# Refining a minibinder against a CRAL-TRIO domain protein

The target is a CRAL-TRIO domain-containing protein from Brassicaceae: MNPNPVSTTNAFVKPVPTEEEQAKIEEVRKLLGTLPEKLSRFCSDDEVLRYLRARNWHIKKATKMLKETLKWRVQYKPEEICWEEVAGEAETGKIYRSTCVDKLGRPVLVMRPSVENSKSVKGQIRYLVYCMENAIQNLPPGEEQMVWMIDFHGYSLANVSLRTTKETAHVLQEHYPERLAFAVLYNPPKFFEPFWKVARPFLEPKTRNKVKFVYSDDPNSKQIMVENFDMEKMESAFGGNDDSGFNINLHSERMKEDDKKRLAALENIASVSLDSLSILSVSDGAASNSTAHLNSQDVSEDEHQPQTKGSIP

The starting design is a 67-residue minibinder: MDDEEKKAAKRYLAKIFKELYEEAKKNGDPLAPVFKEAYKSPDDDFTKEEAKELAAFLYFLFNIIRF

The site is largely hydrophobic. The binder's third helix lies against target strand residues, including Trp148, Ile150, Leu185 and Val211, and beside a helix bearing Thr165, Lys166, Ala169 and Gln173. Its first two helices meet a patch formed by the target's Phe195, Ala199, Phe202 and Leu203. Throughout, residues numbered up to 67 are the binder's, and higher numbers are the target's.

All structures and binding effects here come from computer modelling, with nothing measured experimentally. Each design mutates the running best, initially the starting design, and is compared with it.

## 1. Ala56 to Trp

Mutating Ala56 to Trp is predicted to improve binding greatly. Alanine, in helix 3, contacts only the target's Val160. Tryptophan keeps that contact, reaches Phe152, Tyr155, Thr165 and Phe192, and hydrogen bonds to Thr165. The indole probably fills an underused aromatic pocket while giving its NH a partner, outweighing a lost hydrogen bond from Glu53 to the backbone of Leu157. This becomes the running best.

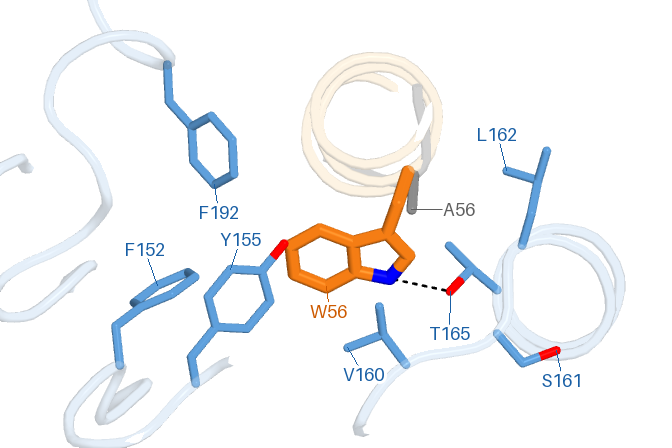
Ala56 to Trp, with the old side chain gray, the new one orange and target residues, including Phe152, Thr165 and Phe192, blue. Dashes in these pictures mark polar contacts in a single prediction; the description keeps to bonds found in a majority of the models.

## 2. Phe62 to Lys, Arg66 to His

Together, Phe62 to Lys and Arg66 to His are predicted to be beneficial. Both sit in helix 3 near the target's Gln173. Position 62 only grazes it before and after, while His66 stays against it without arginine's hydrogen bond. Elsewhere, Asn63 gains a hydrogen bond to the backbone of Thr165. Lysine may suit a peripheral position better than phenylalanine, but neither mutation can be credited alone. Both are carried forward.

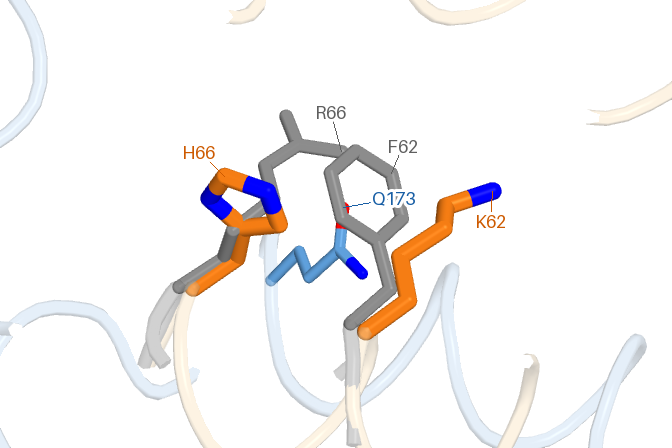
Phe62 to Lys and Arg66 to His beside the target's Gln173.

## 3. Phe60 to Leu

Phe60 to Leu is predicted to be neutral. This helix 3 position keeps its contact with the target's Ile150 and loses Leu185, while neighboring Asn63 and Ile64 pick up new contacts. A smaller hydrophobic residue seems adequate, perhaps because those neighbors compensate. The running best retains Phe60.

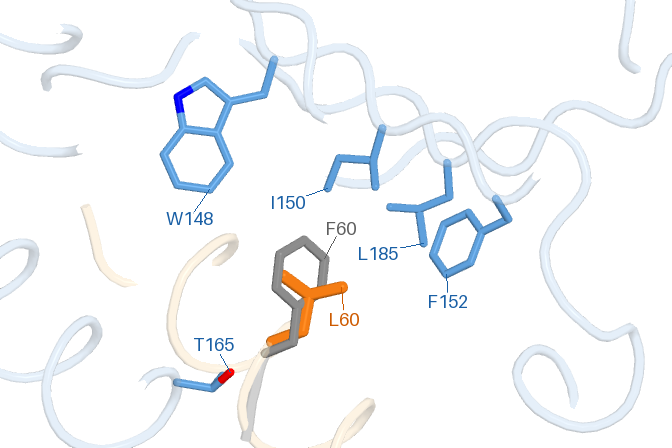
Phe60 to Leu among target residues including Trp148, Ile150 and Leu185.

## 4. Ile64 to Ala

Changing Ile64 to Ala is predicted to impair binding. Isoleucine extends from helix 3 to the target's Trp148, Leu180 and Val211, whereas alanine only brushes Lys210 and Val211. A lone methyl group probably leaves this hydrophobic space unfilled. Ile64 stays.

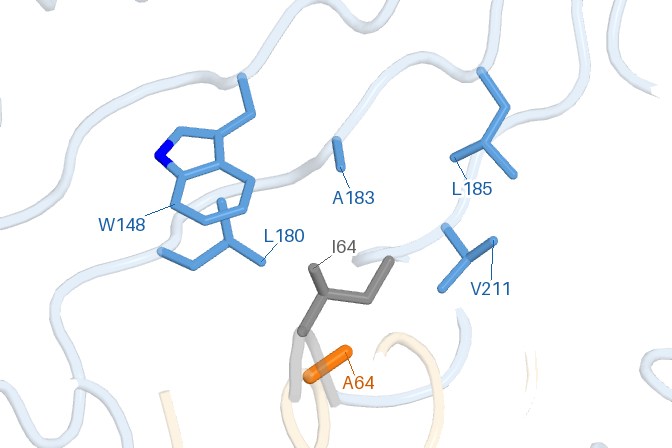
Ile64 to Ala facing the target's Trp148, Leu180 and Val211.

## 5. Phe17 to Met, Glu50 to Asp

The combination of Phe17 to Met and Glu50 to Asp is predicted to be highly damaging. Phe17, in helix 1, rests on the target's Phe195, and Glu50, in helix 3, on Phe191. Neither replacement holds a consistent contact. Methionine lacks the flat ring, and aspartate has one less methylene to lay against an aromatic face, so either could contribute. Both are discarded.

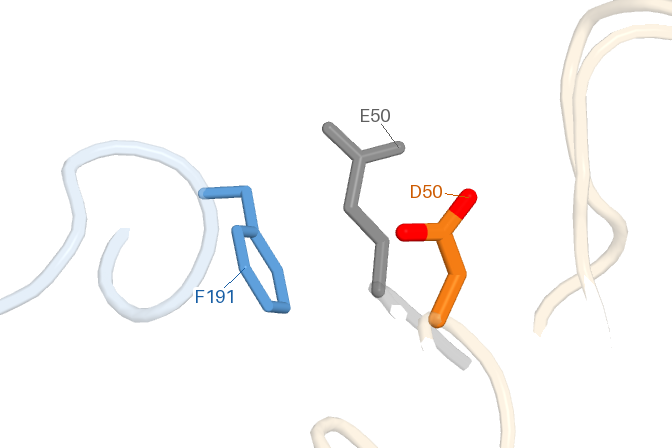
Glu50 to Asp next to the target's Phe191.

## 6. Ala55 to Ile, His66 to Leu

Pairing Ala55 to Ile with His66 to Leu is predicted to be strongly deleterious. The contacts of these helix 3 residues do not explain why: position 55 still skims the target's Leu162, and position 66 still meets Gln173. Farther away, Glu19 loses its salt bridge with Lys166, Phe17 leaves Phe195 and Leu31 leaves Ala199, suggesting an indirect effect on the first two helices. The running best is unchanged.

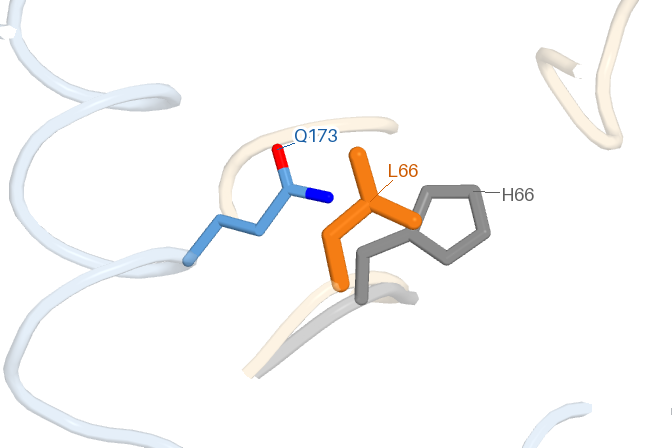
His66 to Leu alongside the target's Gln173.

## 7. Glu50 to Leu, Lys62 to Gln

Glu50 to Leu with Lys62 to Gln is predicted to impair binding severely. In helix 3, Leu50 keeps the contact with the target's Phe191, and Gln62 remains at the margin near Gln173. The binder as a whole moves, however, breaking the salt bridge from Glu19 to Lys166 and taking Leu31 off Ala199 and Leu203. That movement may account for the result, though which mutation drives it is unclear. Neither is kept.

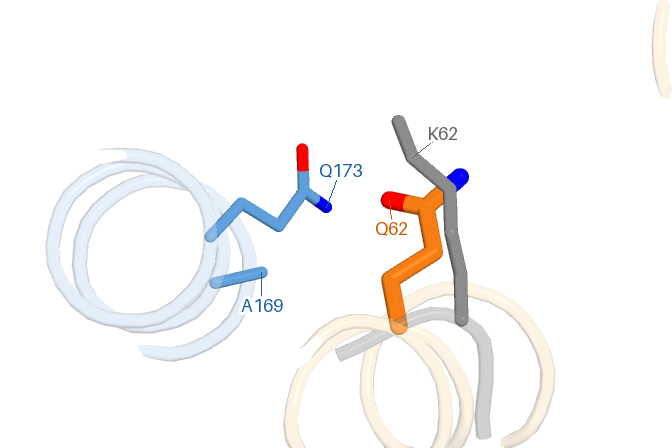
Lys62 to Gln near the target's Ala169 and Gln173.

## 8. Glu19 to Lys, Leu31 to Glu, Glu49 to Arg, Leu58 to Phe

As a set, Glu19 to Lys, Leu31 to Glu, Glu49 to Arg and Leu58 to Phe are predicted to be very damaging. In helix 1, the charge reversal removes the salt bridge with the target's Lys166. In helix 2, Glu31 gives up leucine's contacts with Ala199 and Leu203. In helix 3, position 49 loses a marginal contact with Leu157, and position 58 stays on Phe195.

The binder also shifts. A carboxylate at a hydrophobic patch and the broken salt bridge are plausible causes, but their shares cannot be separated. All four mutations are dropped.

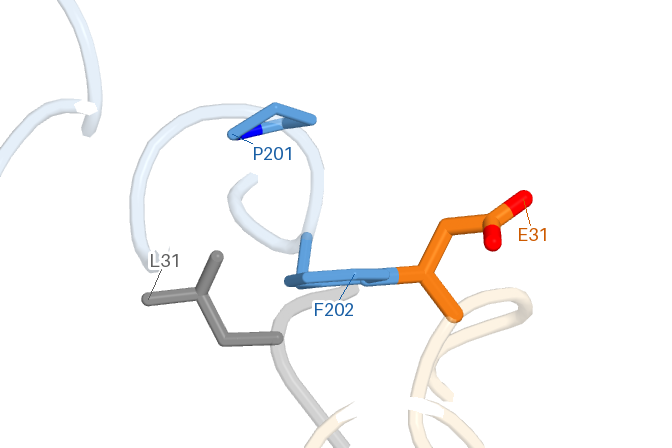
Leu31 to Glu near the target's Pro201 and Phe202, with the old binder superimposed on the new pose.

## 9. Pro30 to Phe, Asn63 to Tyr

Introducing Pro30 to Phe and Asn63 to Tyr is predicted to be highly deleterious. Pro30, in a loop, has little contact with the target, but Phe30 takes over Ala199 and Leu203 from Leu31. In helix 3, Tyr63 reaches Lys166 and Gln173 but lacks asparagine's hydrogen bond to Thr165. The binder moves and Glu19 loses its salt bridge, so the added rings may displace more useful contacts than they supply. The running best stands.

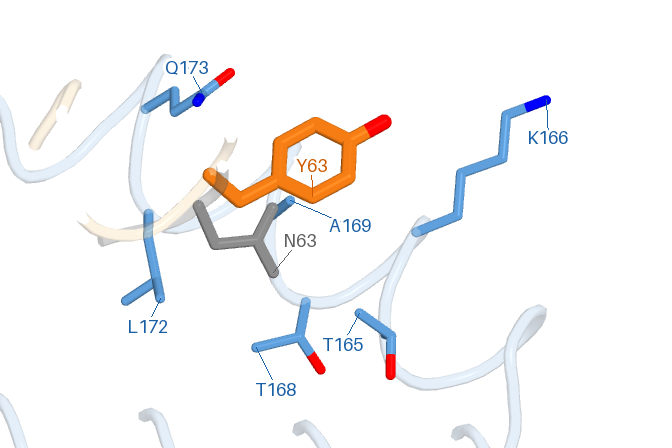
Asn63 to Tyr along the target helix bearing Thr165, Lys166, Ala169 and Gln173.

## 10. Pro30 to Val, Tyr59 to His

Pro30 to Val plus Tyr59 to His is predicted to impair binding greatly. Val30 stays at the edge of the interface, and His59, in helix 3, meets the target's Leu162 and Lys166 as tyrosine does. Phe60 loses Leu185, but that also happens in the neutral design 3, so the contacts leave this result unexplained. Pro30 and Tyr59 remain.

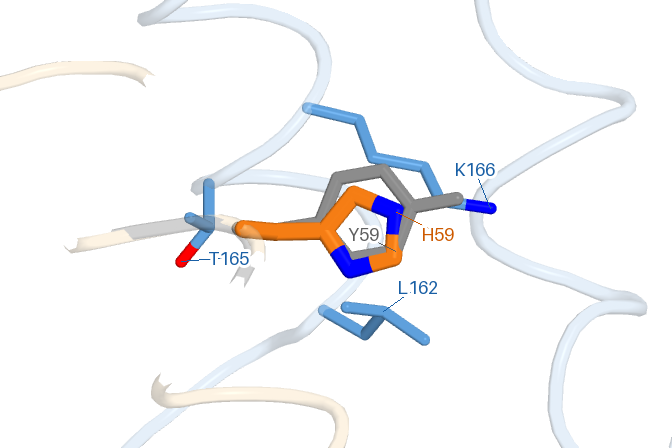
Tyr59 to His beside the target's Leu162, Thr165 and Lys166.

## 11. Val34 to Asn

The mutation Val34 to Asn is predicted to be damaging. Valine, in helix 2, touches the target's Phe195 and Phe202, while asparagine retains only Phe202. Phe17 and Phe35 also lose Phe195, although Phe46 and Leu54 gain it. A polar amide is probably a poor match for this aromatic surface. Val34 is retained.

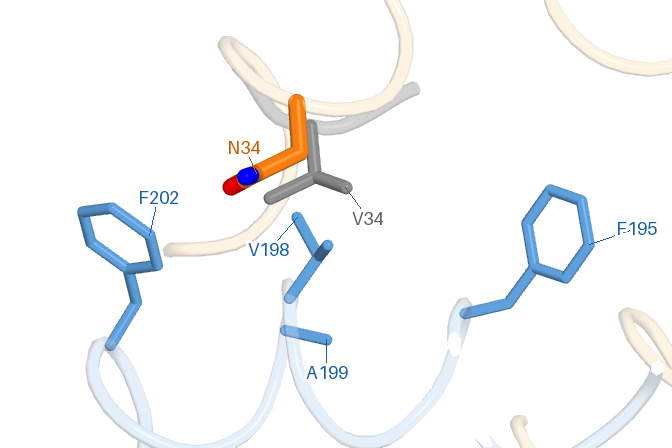
Val34 to Asn against the target's Phe195, Val198, Ala199 and Phe202.

## 12. Phe57 to Leu

Mutating Phe57 to Leu is predicted to be deleterious. From helix 3, phenylalanine reaches the target's Phe192 and the strand residues Leu185 and Phe213. Leucine keeps Phe192 but trades the strand contacts for Phe152, Pro189 and Phe191. The ring's reach toward the strands appears to matter more than these new neighbors. Phe57 stays.

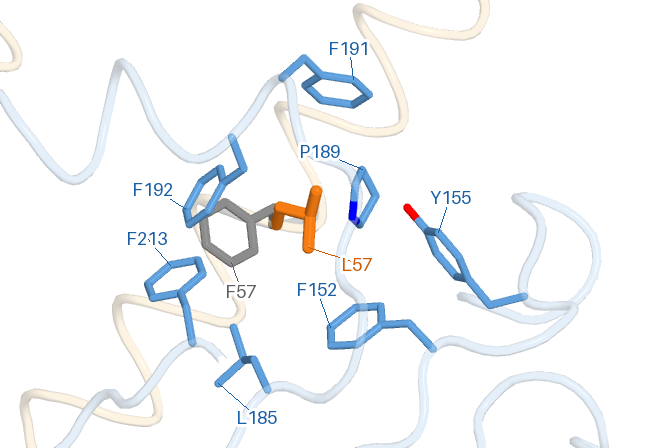
Phe57 to Leu amid target residues including Phe152, Leu185, Phe192 and Phe213.

## 13. Phe17 to His

Phe17 to His is predicted to be tolerated, with binding about unchanged. This helix 1 position loses its contact with the target's Phe195, which therefore seems dispensable. That points toward Asp50 as the problem in design 5, although methionine could behave differently from histidine. The running best keeps Phe17.

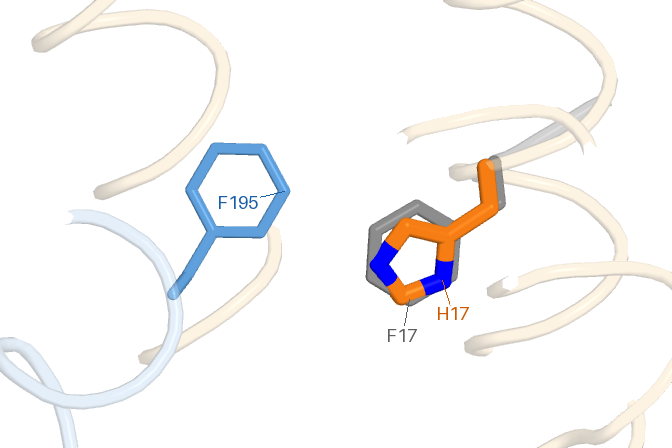
Phe17 to His near the target's Phe195.

## 14. Leu31 to Gln

On its own, Leu31 to Gln is predicted to be severely damaging. Glutamine still meets the target's Leu203 but loses Ala199. The binder repositions, with Pro33 leaving Phe202 and both Val34 and Phe35 leaving Phe195. Leucine probably anchors helix 2 on this nonpolar patch, a reading that also fits the glutamate in design 8. Leu31 is kept.

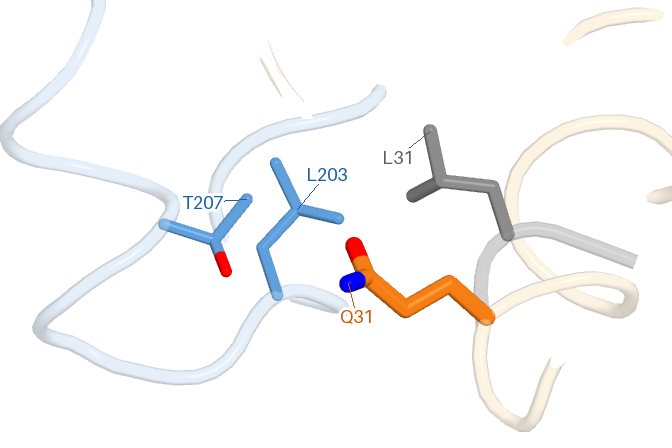
Leu31 to Gln by the target's Leu203 and Thr207, with the old binder overlaid on the new pose.

## 15. Trp56 to Phe, Phe67 to Met

Combining Trp56 to Phe with Phe67 to Met is predicted to impair binding. Phe56 loses the target's Phe152 and Phe192 and cannot donate the hydrogen bond to Thr165. At the binder's C-terminus, Met67 preserves phenylalanine's contacts and adds a backbone hydrogen bond with Glu178. The losses make position 56 the likelier cause, though the pair does not prove it. Neither mutation is adopted.

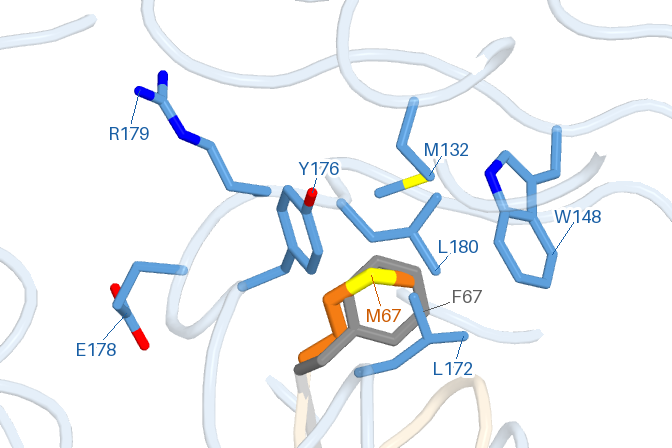
Phe67 to Met surrounded by target residues including Met132, Trp148, Tyr176 and Leu180.

## 16. Asp43 to Pro, Leu54 to Val, Asn63 to Ile, Phe67 to Met

As a set, Asp43 to Pro, Leu54 to Val, Asn63 to Ile and Phe67 to Met are predicted to be advantageous. Loop position 43, previously out of contact, now grazes the target's Phe195. In helix 3, Val54 sits against Phe191 and Phe195, where leucine made only glancing contacts. Ile63 gives up the hydrogen bond to Thr165 but adds Trp148, Thr168 and Leu172 to its contact with Ala169. Met67 loses side-chain contact with Tyr176 and Arg179 and gains a backbone hydrogen bond with Glu178.

Fuller hydrophobic packing along helix 3 is a reasonable explanation, but no single mutation is isolated. All four enter the running best.

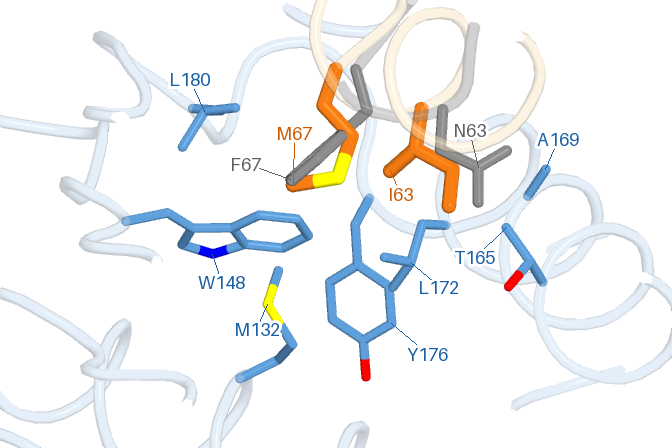
Asn63 to Ile and Phe67 to Met with target residues including Met132, Trp148, Ala169 and Leu172.

## 17. Ile16 to Val

Changing Ile16 to Val is predicted to be neutral. Isoleucine, in helix 1, only just reaches the target's Leu162, and the shorter valine makes no lasting contact. So slight an interaction probably contributes little. Ile16 remains.

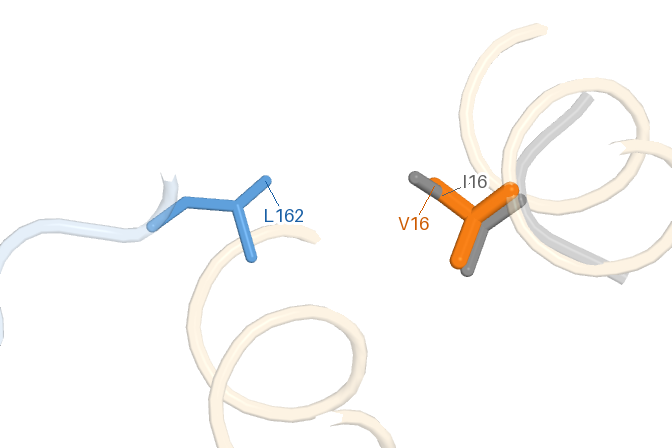
Ile16 to Val near the target's Leu162.

## What the predictions favor

The best design overall is design 16: MDDEEKKAAKRYLAKIFKELYEEAKKNGDPLAPVFKEAYKSPPDDFTKEEAKEVAWFLYFLKIIIHM

It carries Asp43 to Pro, Leu54 to Val, Ala56 to Trp, Phe62 to Lys, Asn63 to Ile, Arg66 to His and Phe67 to Met. It is predicted to bind far better than the starting design, and its interface is modelled with confidence.

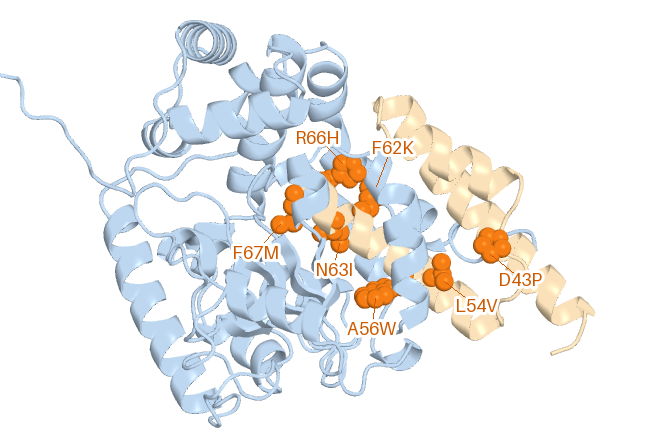
The final complex, with the target pale blue, the binder pale orange and side chains that differ from the start as orange spheres.

The predictions favor a third helix that fills the site with substantial hydrophobic side chains. The clearest gain is tryptophan at 56, which combines aromatic packing with a hydrogen bond to the target's Thr165. Position 57 prefers phenylalanine to leucine, and position 64 prefers isoleucine to alanine. Pro43, Val54, Ile63 and Met67 are supported as a group, and Lys62 and His66 as a pair.

On helix 2, the predictions favor nonpolar Leu31 and Val34 against the target patch running from Phe195 to Leu203. Keeping Glu19 opposite Lys166 is prudent, as is keeping Pro30, Glu50 and Tyr59, although that evidence comes only from combined mutations. Positions 16, 17 and 60 allow some variation.

The changes to avoid are polar residues at 31 or 34, smaller side chains at 56, 57 or 64, and combinations that win new contacts by pulling helix 2 off its patch.